Fitting a Helical Minibinder to an SCD Domain

A surface that mixes exposed hydrophobic side chains, charges and a stretch of loop poses a chemical problem: a binder must cover the greasy parts without leaving buried polar groups unpaired. The target here, an SCD domain-containing protein from Percomorphaceae, offered such a surface to a three-helix minibinder of 86 residues. All structures and all effects on binding were computed, and none was measured.

Target sequence: MFLECVRKPEAKINLYVWSSDVHPEIRSICAEELGRWMRLYSSVFLNDTYLKYMDWMSYDKIPDVRLKCVLGLQSLYGDPIVLPHLDLFTSRFKDRMISMTLDKDHEVALQTMKLLLLISK

Starting binder sequence: GPKPITKAQFKKLFLQQARLQLRLIALEKIVAVSDNREEGEEKLAEIKEALEDFANASGDYEDIDEAGAHAEEKIEAAEEFLQANQ

Modelled complex:
Amino acid sequence: MFLECVRKPEAKINLYVWSSDVHPEIRSICAEELGRWMRLYSSVFLNDTYLKYMDWMSYDKIPDVRLKCVLGLQSLYGDPIVLPHLDLFTSRFKDRMISMTLDKDHEVALQTMKLLLLISK
Amino acid sequence: GPKPITKAQFKKLFLQQARLQLRLIALEKIVAVSDNREEGEEKLAEIKEALEDFANASGDYEDIDEAGAHAEEKIEAAEEFLQANQ
Repeated sequence: MFLECVRKPEAKINLYVWSSDVHPEIRSICAEELGRWMRLYSSVFLNDTYLKYMDWMSYDKIPDVRLKCVLGLQSLYGDPIVLPHLDLFTSRFKDRMISMTLDKDHEVALQTMKLLLLISK
Repeated sequence: GPKPITKAQFKKLFLQQARLQLRLIALEKIVAVSDNREEGEEKLAEIKEALEDFANASGDYEDIDEAGAHAEEKIEAAEEFLQANQ
């Protein structure tokens, strides 16, 4: 039954729980949605609290989760309204971005290279 | 009775429910600081009802998927309202 498989309404559901879920597809959705929130609702979500989740999830053992982080960051760096607010995050996250250009997953590596090109503009 | 939902269909519905719940969480935080809190709370109530209907939906895959699509429409309407007031 579909209801039996969804998270129960009384359970505390928050970004920490979803970003730590055992199912990598849930973690991937979390990374994807977080990037969207930061871009669309930047006054609420574009801050160190939520950016640290992108940083944390970029170390996920599953490549698709890391990929969703990189794609979400591409969306932020490609948006001229959001871009000026990213300087501090860039300086803190730069070493991780560089290492991800050598990610074992070729798509993660490729998309990270594209991300660095966006940042260099 | 209705056809059993396949494992692939079930997983798709499960992930859709999770995504819609995350979108609701974001909207709750946005409404909490919005100048339009009363109308925002009405939008949230509509979404919560639609998500409950989705979670309780029965029938074949298409019936349950339709309930999910309805919940997504309510979320999209709320997002459009809130972005117009950003």

The binder's first helix made most of the initial contacts, lying across the target's Trp18, Ile29 and Trp37. Each variant was made from, and compared with, the best design so far, called the reference. Mutations always refer to the binder.

The first variant, phenylalanine 14 to valine with arginine 23 to proline, ranked far lower. Val14 touched the target's Phe2 instead of Ile26, Pro23 hardly reached target Glu33, and the binder's Arg19 lost its salt bridge to that glutamate. Proline lacks a backbone amide hydrogen and may have disturbed the helix.

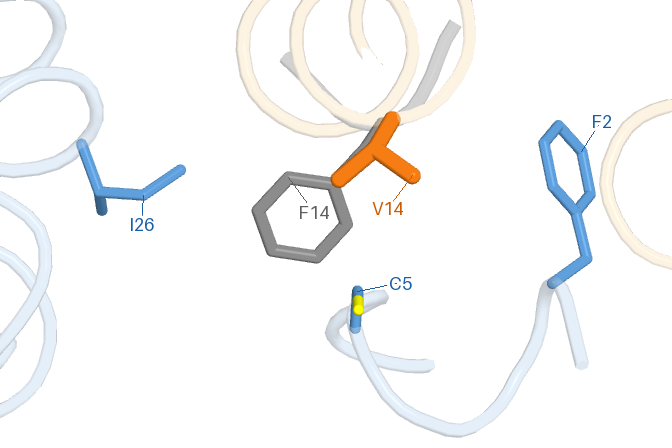
Phenylalanine 14 to valine, with the old side chain gray, the new one orange and target Phe2, Cys5 and Ile26 blue. Throughout, dashed lines are the polar contacts of just the one model drawn; the text follows the consensus of the predictions, so the two can differ.

Arginine 19 to asparagine with glutamine 86 to tyrosine gave a much poorer predicted binder. Arg19 had lain against target Ile29 and paired with Glu32 and Glu33, whereas the short, neutral asparagine only hydrogen-bonded to Glu33. Tyr86 gained hydrogen bonds along target Tyr41 to Ser43, apparently too little to compensate.

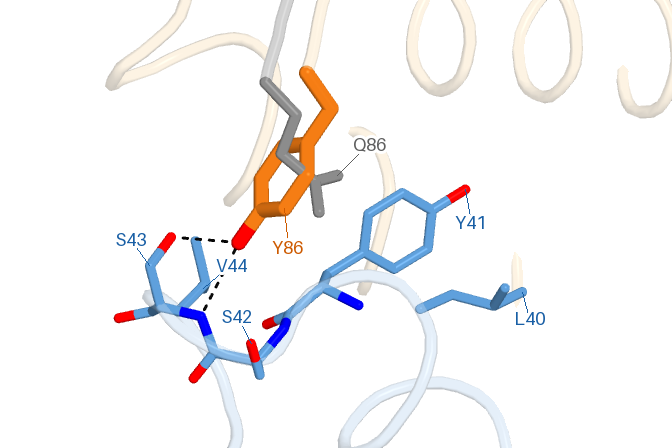
Glutamine 86 to tyrosine, beside target residues Leu40 to Val44.

Lysine 11 to glutamate, glutamine 17 to phenylalanine and alanine 26 to tyrosine together came out far behind in the prediction. No reliable binding arrangement emerged, so the new contacts were unknown. Plausibly, Glu11 repelled the lysine's former partner, target Glu25, or Tyr26 was too large for alanine's place against target Trp37 and Phe45.

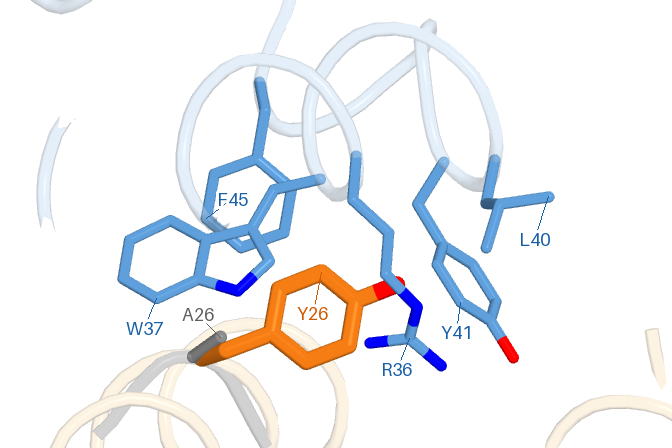
Alanine 26 to tyrosine, near target Trp37, Tyr41 and Phe45.

With phenylalanine 14 to alanine, leucine 22 to phenylalanine and arginine 23 to lysine, the design was expected to be a much weaker binder. Ala14 no longer reached target Ile26, and Phe22 exchanged target Trp37 for Glu33. Lys23 formed a salt bridge with that glutamate, but the lost hydrophobic packing probably mattered more.

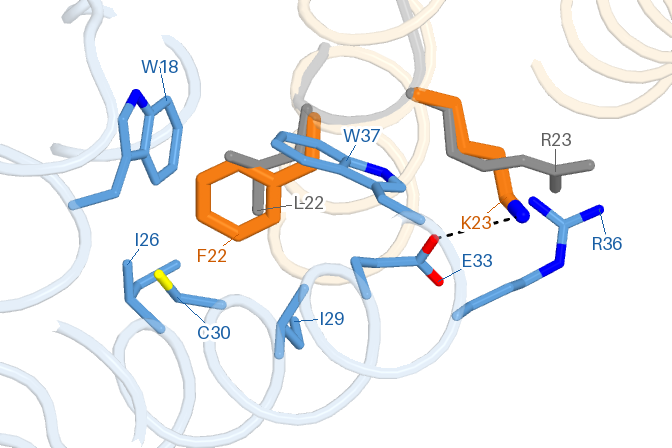
Leucine 22 to phenylalanine and arginine 23 to lysine, among target Trp18, Ile29, Glu33 and Trp37.

Leucine 15 to valine with glutamate 79 to tyrosine was expected to reduce affinity sharply. Leu15 had spanned target Glu25, Ile26 and Ile29, while the shorter valine reached only Ile29. On the third helix, Tyr79 traded a salt bridge with target Arg36 for contact with Tyr41.

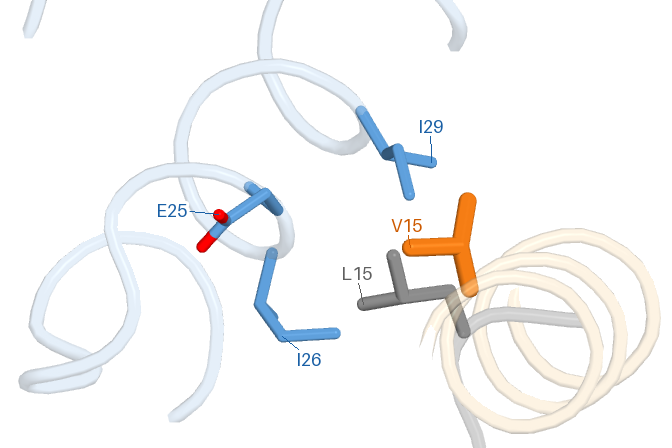
Leucine 15 to valine, facing target Glu25, Ile26 and Ile29.

Phenylalanine 10 to serine, isoleucine 25 to phenylalanine and glutamate 62 to alanine produced a better predicted binder. Phe25 kept isoleucine's contact with target Ile13 and also reached Trp37, suggesting that the larger ring filled hydrophobic space. Ser10 gave up target Phe2, and position 62 had no steady contact either way. The three were not tested separately, and all entered the new reference.

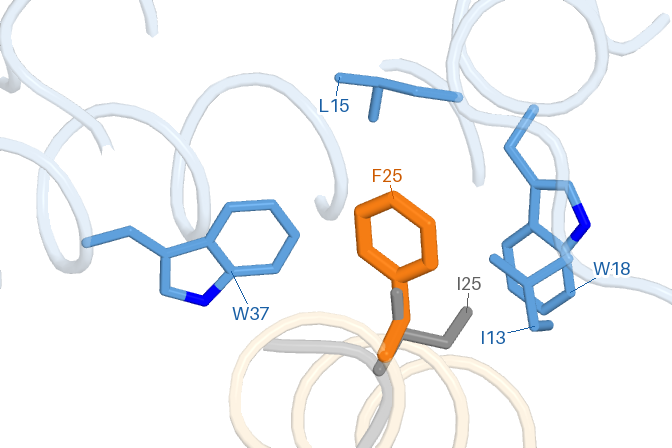
Isoleucine 25 to phenylalanine, near target Ile13, Leu15, Trp18 and Trp37.

Phenylalanine 14 to tyrosine with isoleucine 30 to valine ranked higher. Tyr14 retained the packing against target Cys5 and Ile26 and added a hydrogen bond to Arg7, while Val30 kept target Tyr41 but released Phe45. The binder's Gln21 also gained contact with target Pro9 and a hydrogen bond to the Glu10 backbone, so a better fit to this loop may explain the result. Both mutations were carried forward into the reference.

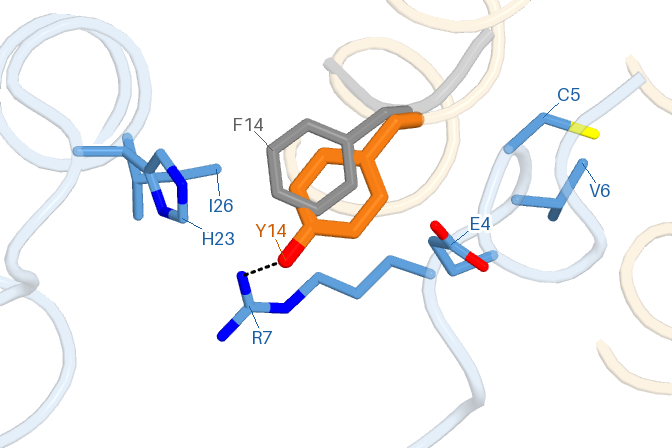
Phenylalanine 14 to tyrosine, beside target Cys5, Arg7 and Ile26.

Tyrosine 14 to isoleucine, glutamate 52 to aspartate and glutamate 79 to tyrosine came out behind in the prediction. Ile14 touched only target Leu3, the binder's Gln21 lost part of its hold on the loop, and Tyr79 again forfeited the pairing with target Arg36. Position 52 had little contact to lose.

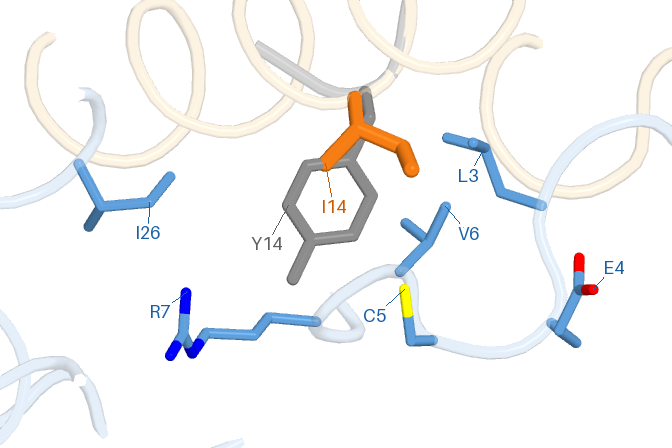
Tyrosine 14 to isoleucine, near target Leu3, Cys5, Arg7 and Ile26.

Combining tyrosine 14 to phenylalanine, alanine 26 to glutamate and glutamine 83 to tryptophan made a far poorer predicted binder. Phe14 kept only target Ile26, and Trp83 lost glutamine's hydrogen bond to target Tyr41. Glu26 paired with target Arg36, but placed a carboxylate among aromatic rings and close to target Glu33, which was probably costly.

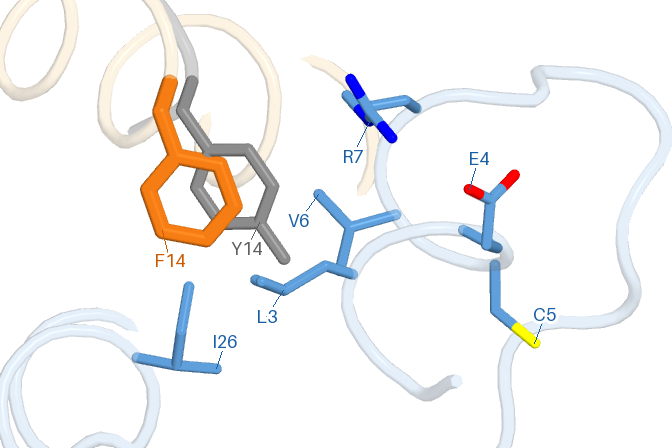
Tyrosine 14 to phenylalanine, near target Cys5, Arg7 and Ile26.

Lysine 11 to arginine, leucine 22 to threonine and glutamine 83 to leucine left the ranking about level, and the reference stood. Arg11 preserved the salt bridge with target Glu25, and Leu83 lay against target Leu40 and Tyr41. Thr22 lost target Ile29 and Cys30 but kept Trp18 and Trp37. The binder's Phe25 extended to that same Trp18, perhaps offsetting losses that included Tyr14's hydrogen bond to target Arg7.

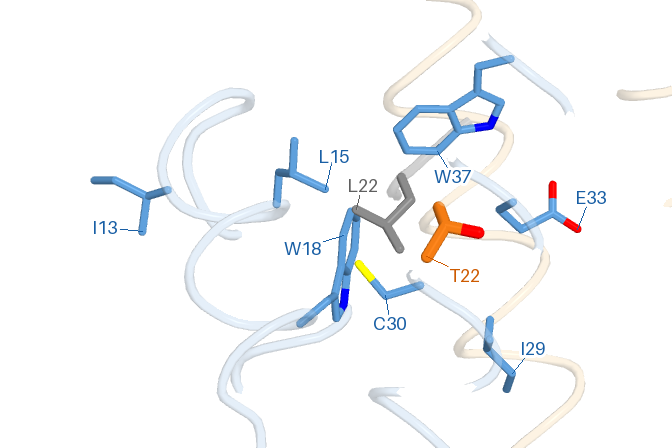
Leucine 22 to threonine, among target Trp18, Ile29, Cys30 and Trp37.

Isoleucine 5 to lysine, glutamine 21 to phenylalanine and glutamate 79 to valine were together expected to reduce affinity. Gln21 had hydrogen-bonded to the backbone of target Arg7, Lys8 and Glu10, and Phe21, despite broad packing, could not replace those bonds. Val79 dropped the salt bridge to target Arg36, while position 5 stayed clear of the interface.

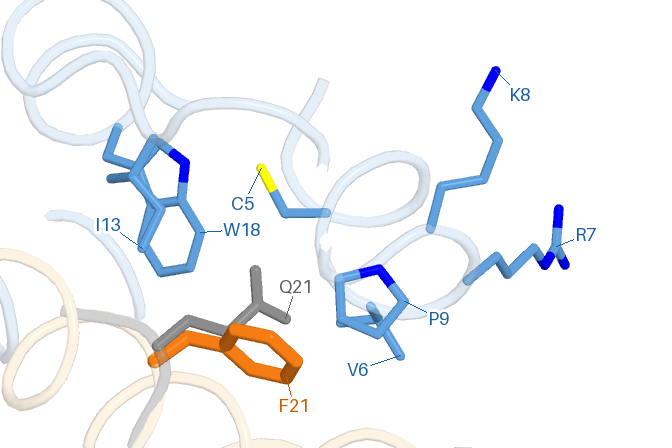
Glutamine 21 to phenylalanine, against target Cys5 to Pro9, Ile13 and Trp18.

Glutamine 17 to valine with phenylalanine 25 to lysine ranked lower. Val17 lost glutamine's packing on target Val6 and Arg7 and its hydrogen bond to the Arg7 backbone. Lys25 no longer reached target Trp37, and the binder shifted, perhaps because two supports had weakened at once.

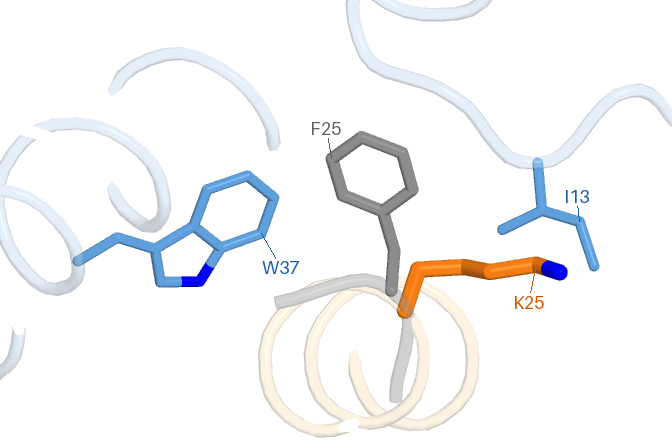
Phenylalanine 25 to lysine, beside target Ile13 and Trp37.

The variant with alanine 18 to arginine and valine 30 to isoleucine was expected to be a weaker binder. Arg18 kept target Trp18, reached Ile26 and paired with Asp21, while Ile30 regained target Phe45. However, the binder's Tyr14 lost target Arg7 and its Gln21 lost target Pro9, so the bulky arginine may have crowded the loop.

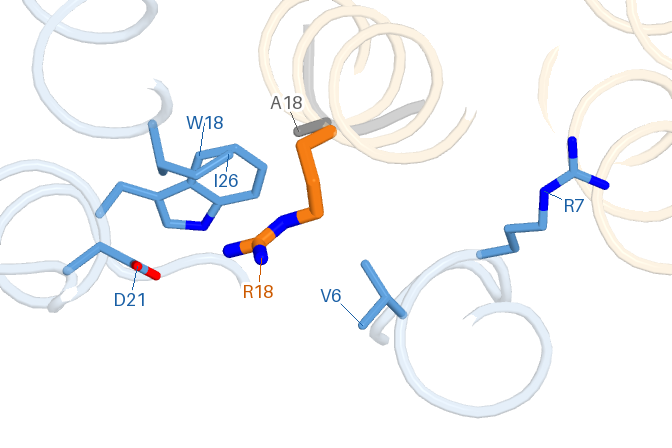
Alanine 18 to arginine, near target Arg7, Trp18, Asp21 and Ile26.

Isoleucine 5 to leucine, glutamine 17 to tyrosine and isoleucine 64 to phenylalanine made no clear difference to predicted affinity and were not kept. Leu5 and Phe64 both gained target Phe2, and Tyr17 still covered target Val6 and Arg7. The added packing may have balanced the hydrogen bonds to that arginine lost from binder positions 14, 17 and 21.

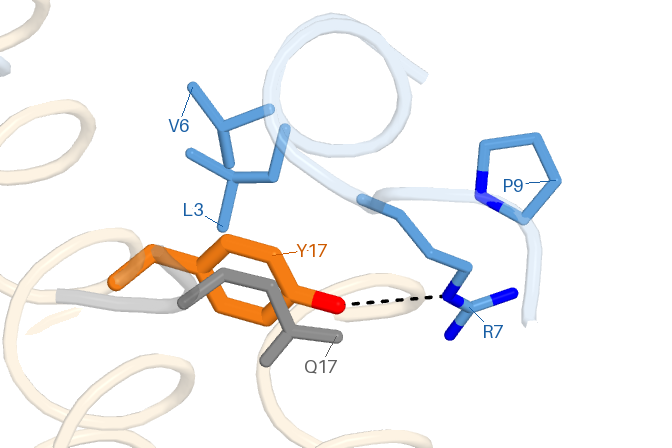
Glutamine 17 to tyrosine, beside target Leu3, Val6, Arg7 and Pro9.

Glutamine 21 to methionine with lysine 29 to tyrosine yielded a poorer predicted binder. Tyr29 touched target Phe45, as lysine had. Met21 lay along target Arg7, Lys8, Pro9 and Trp18 without glutamine's backbone hydrogen bonds, suggesting that the amide mattered beyond the space it filled.

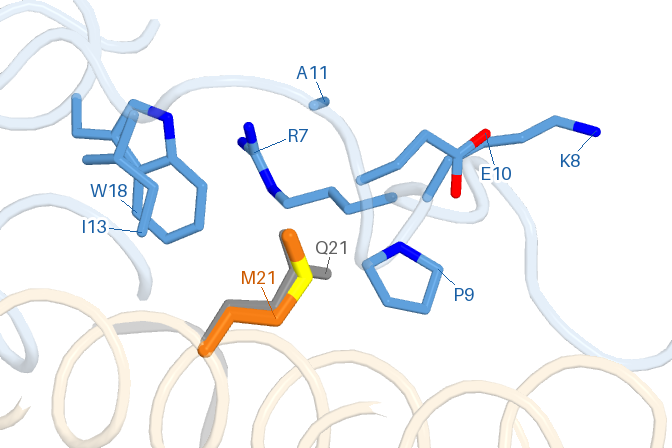
Glutamine 21 to methionine, along target Arg7 to Glu10 and Trp18.

For leucine 22 to asparagine, lysine 29 to tyrosine and glutamate 79 to lysine, the ranking fell. Asn22 hydrogen-bonded to target Trp37 but lost Ile29 and Cys30, and the binder shifted, with Tyr29 reaching target Ala11 and Val44. Threonine had shed the same packing in a level variant, so another likely cost was Lys79, which put a positive charge beside target Arg36.

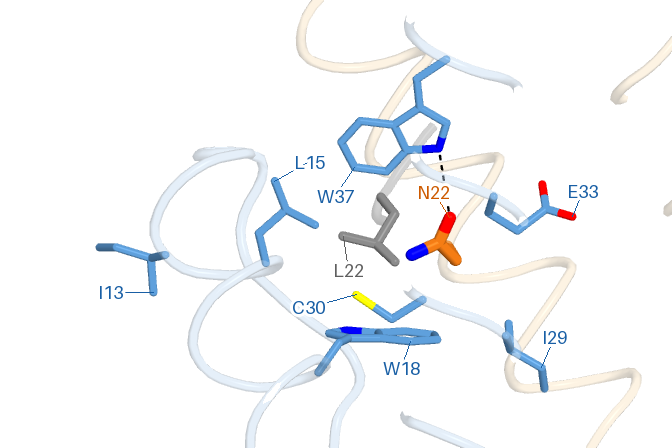
Leucine 22 to asparagine, among target Trp18, Ile29, Glu33 and Trp37.

Glutamine 21 to phenylalanine, phenylalanine 25 to leucine and glutamate 52 to isoleucine trailed the reference in the prediction. Phe21 again lacked the backbone hydrogen bonds, and Leu25 lost target Trp37 and only grazed Ile13. The binder moved, and Ile52's new packing on target Leu3 and Val6 apparently did not make up the difference.

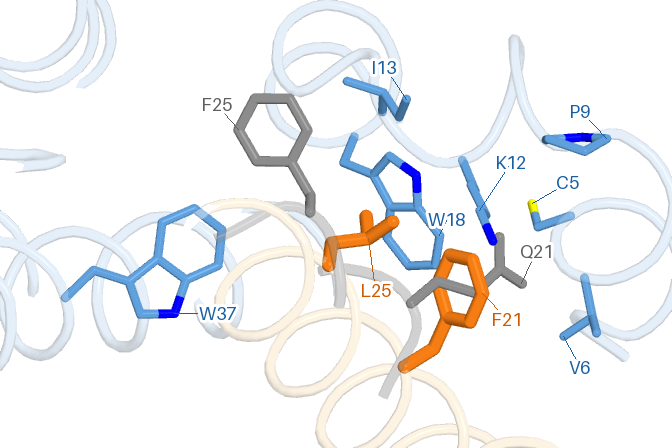
Glutamine 21 to phenylalanine and phenylalanine 25 to leucine, near target Val6, Ile13, Trp18 and Trp37.

Glutamate 79 to aspartate with glutamine 83 to asparagine ranked about even and was not adopted. Asp79 kept the salt bridge with target Arg36 and hydrogen-bonded to Tyr41, as Gln83 had, while Asn83 lay against target Leu40 and Tyr41. The shorter side chains thus preserved much the same chemistry.

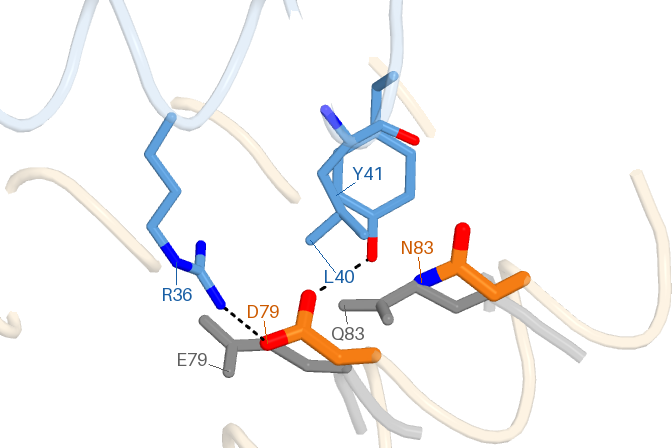
Glutamine 83 to asparagine and glutamate 79 to aspartate, beside target Arg36, Leu40 and Tyr41.

The best design overall was the reference carrying Ser10, Tyr14, Phe25, Val30 and Ala62. It ranked higher than the start, and its interface was predicted with confidence.

Final binder sequence: GPKPITKAQSKKLYLQQARLQLRLFALEKVVAVSDNREEGEEKLAEIKEALEDFANASGDYADIDEAGAHAEEKIEAAEEFLQANQ

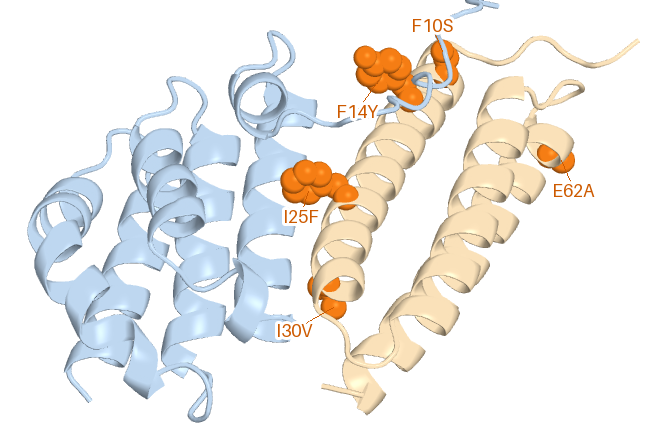
The final complex, with the target pale blue, the binder pale orange and side chains that differ from the start as orange spheres.

Because mutations came in groups, the preferences at single positions remained inferences. Along the first helix, the predictions favored Leu15 over target Ile26 and Ile29, Phe25 spanning target Ile13 and Trp37, and small alanines at 18 and 26 against the target's aromatic rings. Position 22 suited a moderately sized side chain, leucine or threonine, between the target's tryptophans. At the target's loop they favored tyrosine at binder position 14, although its hydrogen bond was not indispensable, and glutamine at 21 to satisfy the backbone.

They also favored matched charges: a basic residue at 11 for target Glu25, Arg19 for target Glu32 and Glu33, and an acid at 79 for target Arg36. The choices to avoid, by these predictions, were proline within the binding helix, aliphatic residues at 14, a nonpolar residue at 21, bulk or charge at 18 and 26, and loss of the acid at 79.